Researcher: The binder covers a patch of loops and helices on the phosphohistidine phosphatase SixA, from the Terrabacteria group.

The target sequence is MQHGLAKTREEDPDRPLTDEGRATVERVAARAAALGVQPDRVYHSGLLRARQTAEILAGRLGIPDRVEVRPGLEPLDPVEPVASWLDGLAGQFGAVVLVGHLPFLDRLTSLLVAGDENAQVVAFRMGGLVKLIPKGNRAGYSVAWVLAPELA

The starting 68-residue minibinder is SVKKIVKVRLDGKLYIPVLMEDGRVFNYIEYKGNTIRFRFRSKDDFRAALKGYFELDEDDIEKLLKDL

What does that surface offer?

Modeller: The target presents nonpolar L76, L102 and P103, along with charged residues such as R9, E10, R15, D106 and R107. All structures and changes in binding here are computed, not measured. Each candidate is compared with the reference, the best design so far, and swaps always refer to binder residues.

Researcher: What does Y31L/F54H do to the starting design?

Modeller: It is predicted to impair binding severely. In the reference, strand residue Y31 rests against target L76, and helix residue F54 against target P103. The candidate cannot be placed reliably, so neither swap can be singled out.

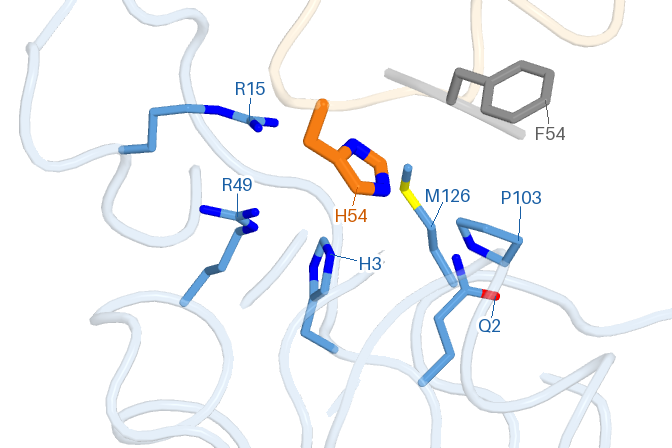
F54H overlaid on the reference pose near target P103, with the old side chain gray, the new one orange and target residues blue. Here and below, any dashes link polar atoms that lie close in one sampled model; the text goes by what most predictions agree on, which may be fewer bonds.

Researcher: And D11Y/E55D, both in loops?

Modeller: Predicted affinity increases, making this the reference. Position 11 trades a salt bridge with target R9 for packing against it. The shorter D55 keeps the salt bridge to target R15 but gives up target H3 and M126, while binder I36 gains contact with target L76. Either swap could be responsible.

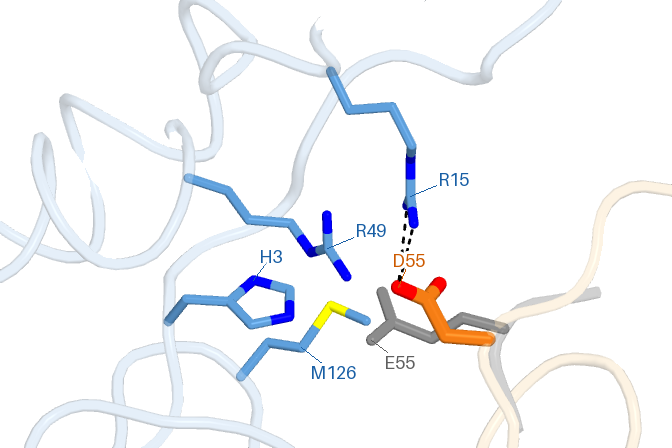
E55D with target H3, R15, R49 and M126.

Researcher: What about Y11Q?

Modeller: Predicted affinity is about the same, so the reference stays. Glutamine also lies against target R9. Elsewhere, salt bridges form with target R9 and R49, while binder F54 loses contact with target P103.

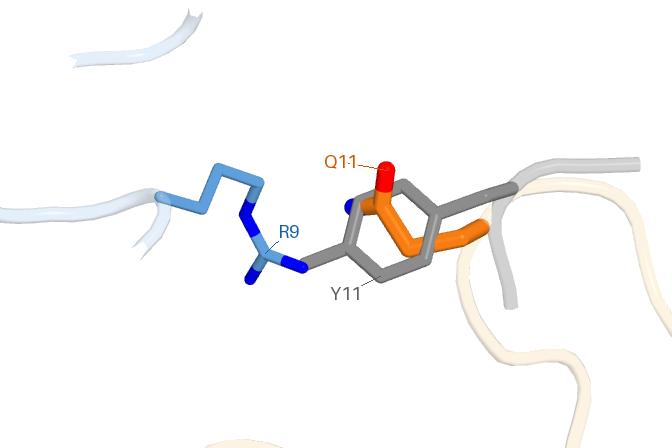
Y11Q beside target R9.

Researcher: And D57I?

Modeller: Predicted affinity decreases sharply. Loop residue D57 touches target T8 and hydrogen-bonds to the backbone of target R9. Isoleucine contacts target T8 and E10 but loses that bond, suggesting that nonpolar contact cannot replace it.

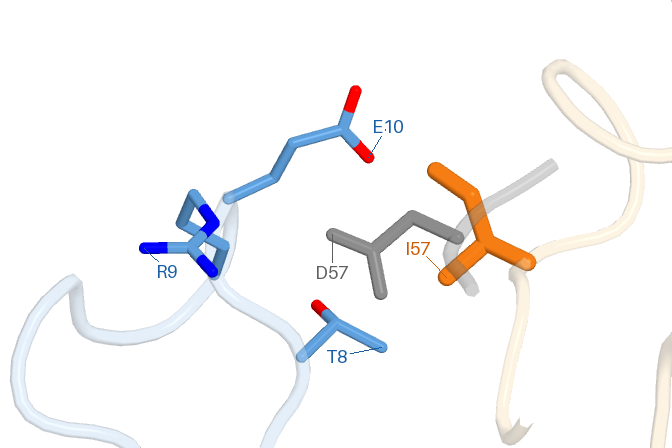
D57I with target T8, R9 and E10.

Researcher: What happens with Y11G?

Modeller: Predicted binding is essentially unchanged, and Y11 stays. Glycine loses the packing against target R9, but binder D57 and D60 form salt bridges with that arginine, which may compensate.

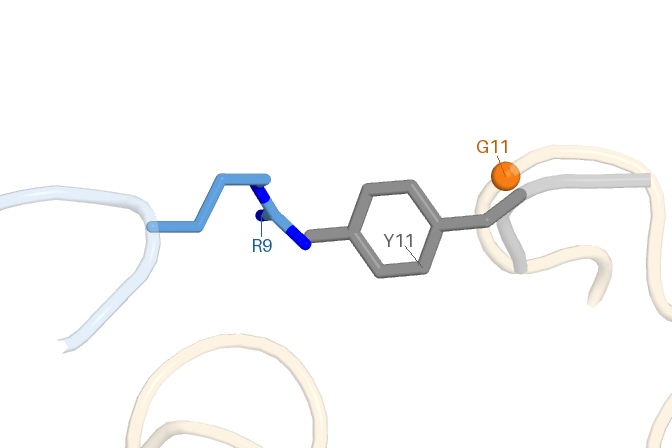
Y11G beside target R9.

Researcher: How does K13A fare?

Modeller: It is predicted to improve binding and is carried forward. The lysine, on the second strand, lies against target L76, which alanine only grazes. Less contact does not itself explain the gain, though removing a charge beside a nonpolar residue may help.

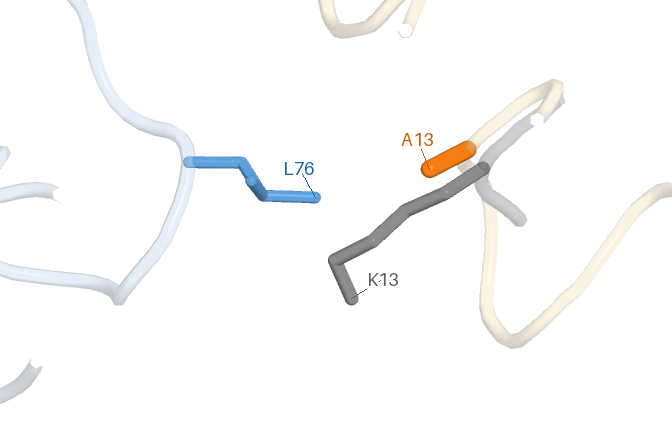
K13A beside target L76.

Researcher: What about Y53Q/D57E/D59N?

Modeller: Predicted affinity decreases greatly. On the first helix, Y53 fits against target L102, P103 and D106 and hydrogen-bonds to D106; glutamine exchanges all that for a hydrogen bond to target Q120. Binder E57 keeps the backbone bond and adds salt bridges, and N59 removes a negative charge near target E10. Both look favorable, so losing the tyrosine is the likeliest cause, though it is not isolated.

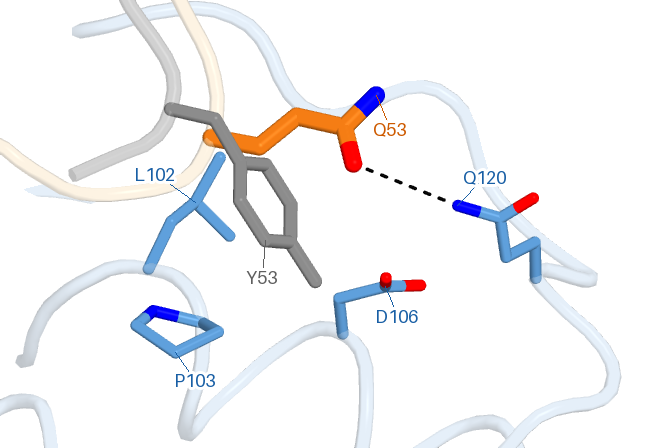
Y53Q with target L102, P103, D106 and Q120.

Researcher: And A13L/I36V/F38N?

Modeller: This is predicted to impair binding heavily, and no dependable complex emerges. On the reference's fourth strand, I36 meets target L76 and R107, and F38 meets target P103 and R107. Shrinking one and making the other polar may undo that packing, but A13L could contribute too.

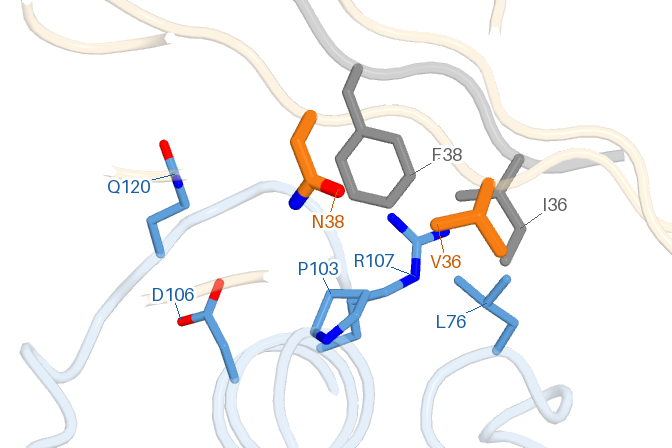
I36V and F38N near target L76, P103 and R107.

Researcher: What does A13G/Y53H do?

Modeller: Predicted affinity decreases steeply, despite new salt bridges elsewhere. Histidine keeps contact with target L102 but loses P103 and D106, including the hydrogen bond. Glycine makes no lasting contact and may also weaken its strand.

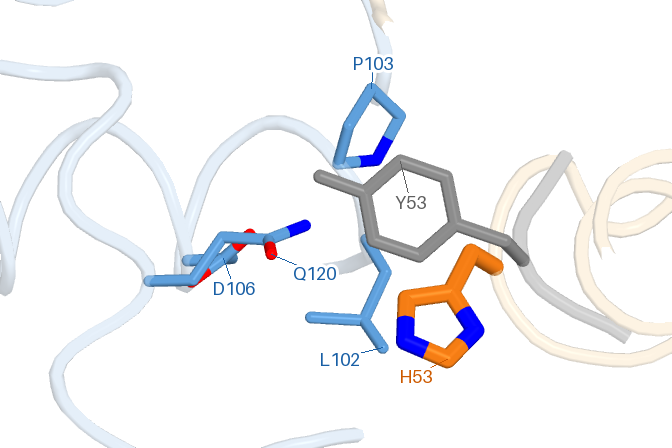
Y53H with target L102, P103, D106 and Q120.

Researcher: And Y53W alone?

Modeller: It is predicted to impair binding severely. Tryptophan still covers target L102, P103 and D106 and also reaches Q120, yet the hydrogen bond to D106 disappears. This suggests that tyrosine's hydroxyl or its exact fit matters more than a larger aromatic surface.

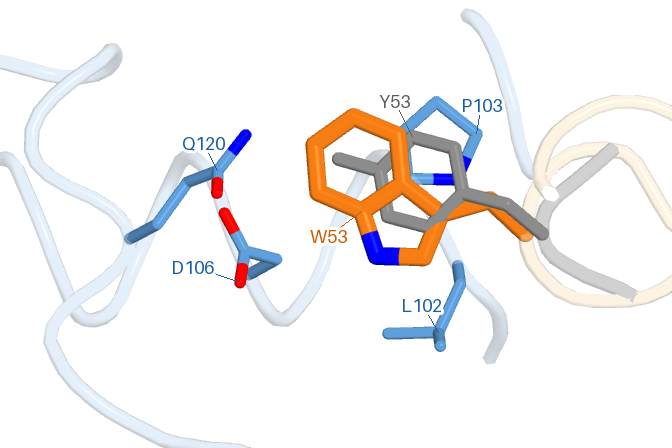
Y53W with target L102, P103, D106 and Q120.

Researcher: How about F38M/D55W?

Modeller: Predicted affinity decreases greatly. Methionine retains target P103 but loses R107. Tryptophan replaces the salt bridge to target R15 with packing against target M126, and binder D57 loses its bond to the backbone of target R9. Any of these losses could matter.

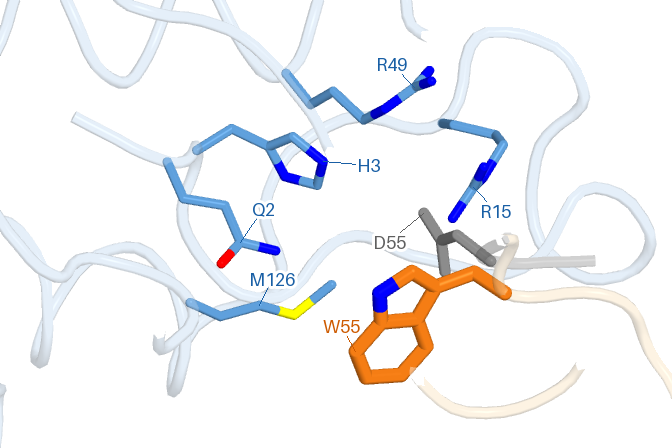
D55W near target H3, R15, R49 and M126.

Researcher: What about F26I/K32R/D59K?

Modeller: It is predicted to improve binding and becomes the reference. On the second helix, D59 sits near the like-charged target E10; lysine makes a salt bridge there instead, and binder D57 gains a hydrogen bond to that glutamate's backbone. Binder position 32 loses its salt bridge to target D77, with arginine only brushing target E74 and D77. Position 26 has no stable target contact either way. The charge reversal is a plausible explanation, but no candidate isolates it.

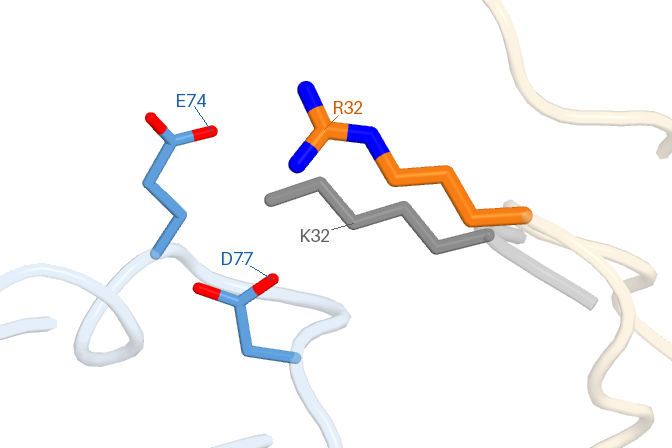
K32R with target E74 and D77.

Researcher: And A13E/I29L/Y53K?

Modeller: Predicted affinity decreases sharply, and the binder's placement is uncertain. The swaps remove the tyrosine that bonds to target D106, reshape strand residue I29 where it meets target L76, and put a charge near that leucine. Their effects cannot be separated.

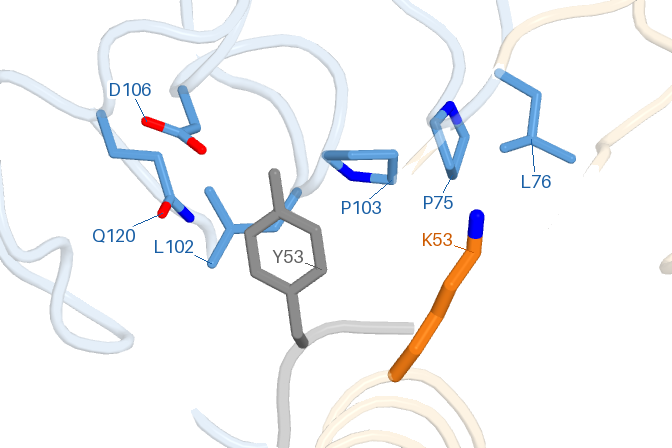
Y53K overlaid on the reference pose near target L102, P103 and D106.

Researcher: How does Y31G/Y53F/D55I fare?

Modeller: It is predicted to impair binding greatly, with no trustworthy arrangement to inspect. Judging from the reference, it removes a ring that covers target L76, the hydroxyl suited to target D106 and the charge paired with target R15.

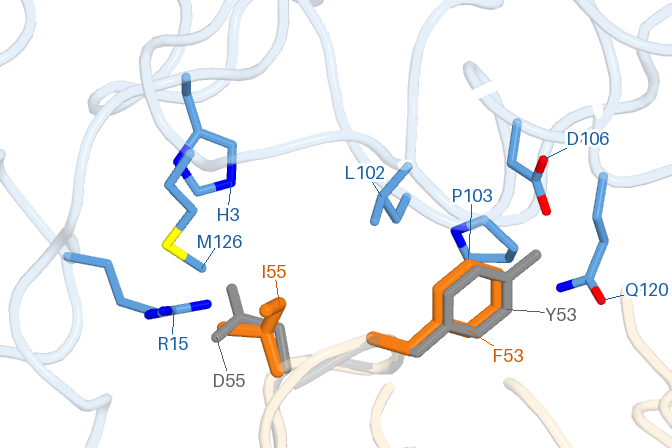
Y53F and D55I overlaid on the reference pose near target R15, P103 and D106.

Researcher: What happens with A13R/K59N?

Modeller: Predicted affinity decreases steeply. Arginine puts a long, charged side chain back against target L76. Asparagine loses the salt bridge to target E10, and binder D57 loses its bond to that residue's backbone. Both swaps may cost something, in keeping with the earlier candidates.

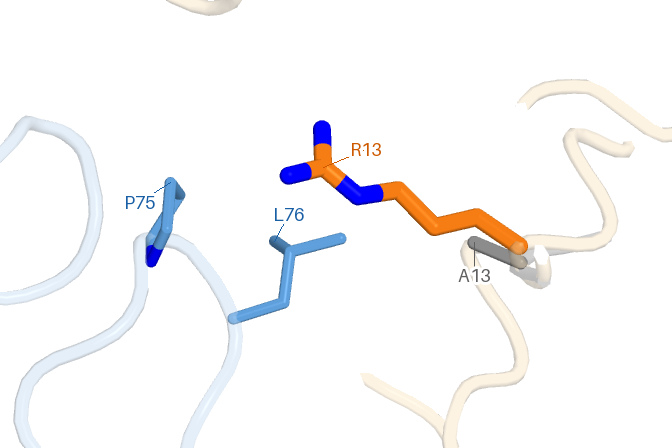
A13R with target P75 and L76.

Researcher: And Y11R/D55S/D57P?

Modeller: This is predicted to impair binding heavily. Arginine still touches target R9 but brings two positive charges together. Serine gives up the salt bridge to target R15, and proline loses the packing and backbone bonds along target T8 to E10. All three may contribute.

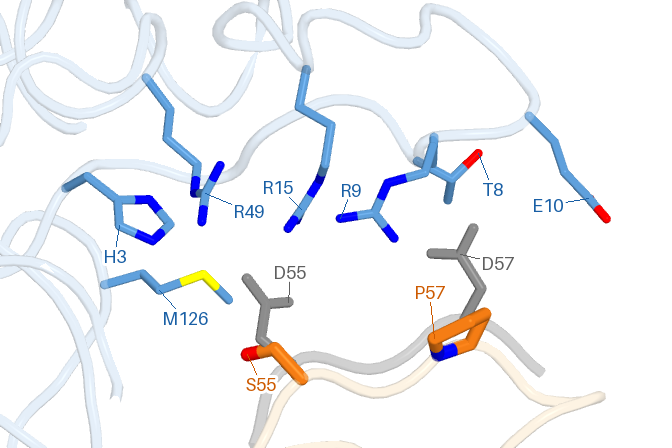
D57P and D55S near target T8, R9, E10 and R15.

Researcher: What about I29Y/Y31H/Y53R?

Modeller: Predicted affinity decreases greatly, and the new contacts are too uncertain to read. Two binder residues that cover target L76 change along with the tyrosine at target L102, P103 and D106, so both areas may be disturbed.

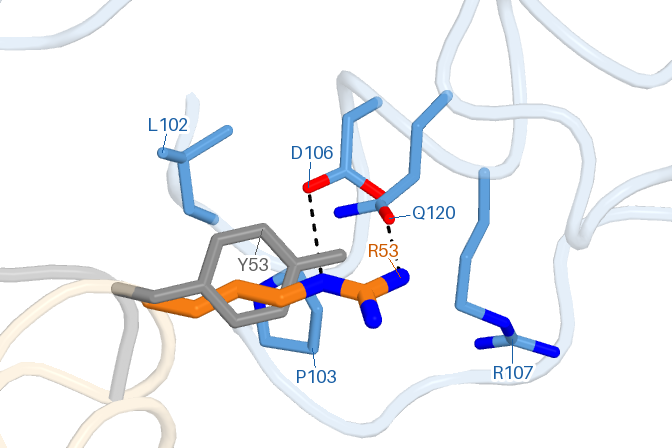
Y53R overlaid on the reference pose near target L102, P103, D106 and R107.

Researcher: Which design is best overall?

Modeller: The one carrying D11Y/K13A/F26I/K32R/E55D/D59K. Its predicted binding is far better than the starting design's, and its interface is modelled with confidence.

Its sequence is SVKKIVKVRLYGALYIPVLMEDGRVINYIEYRGNTIRFRFRSKDDFRAALKGYFDLDEKDIEKLLKDL

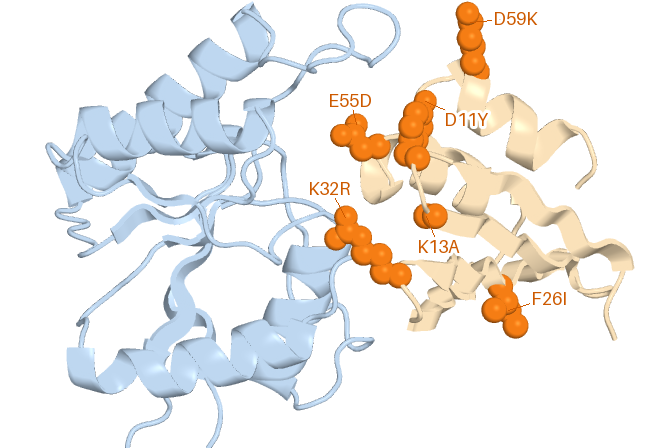
The final complex, with the target pale blue, the binder pale orange and side chains that differ from the start as orange spheres.

Researcher: What does this target want from a binder?

Modeller: The predictions favor tyrosine at binder position 53, covering target L102 and P103 and hydrogen-bonding to D106, and aspartate at 57, bonding to the target backbone at R9 and E10. Single swaps support both. Around them, binder I29, Y31, I36, F38 and F54 supply nonpolar and aromatic packing against target L76, P103 and R107, although these positions are only changed in combinations.

Combined swaps also point to complementary charges: an acid at binder 55 for target R15, and lysine at 59 for target E10. Alanine is preferred to lysine at binder 13, while 11 accepts tyrosine, glutamine or glycine. The predictions argue against long, charged side chains at 13, like charges facing target R9 or E10, and trading the hydrogen bonds at 53 and 57 for extra bulk.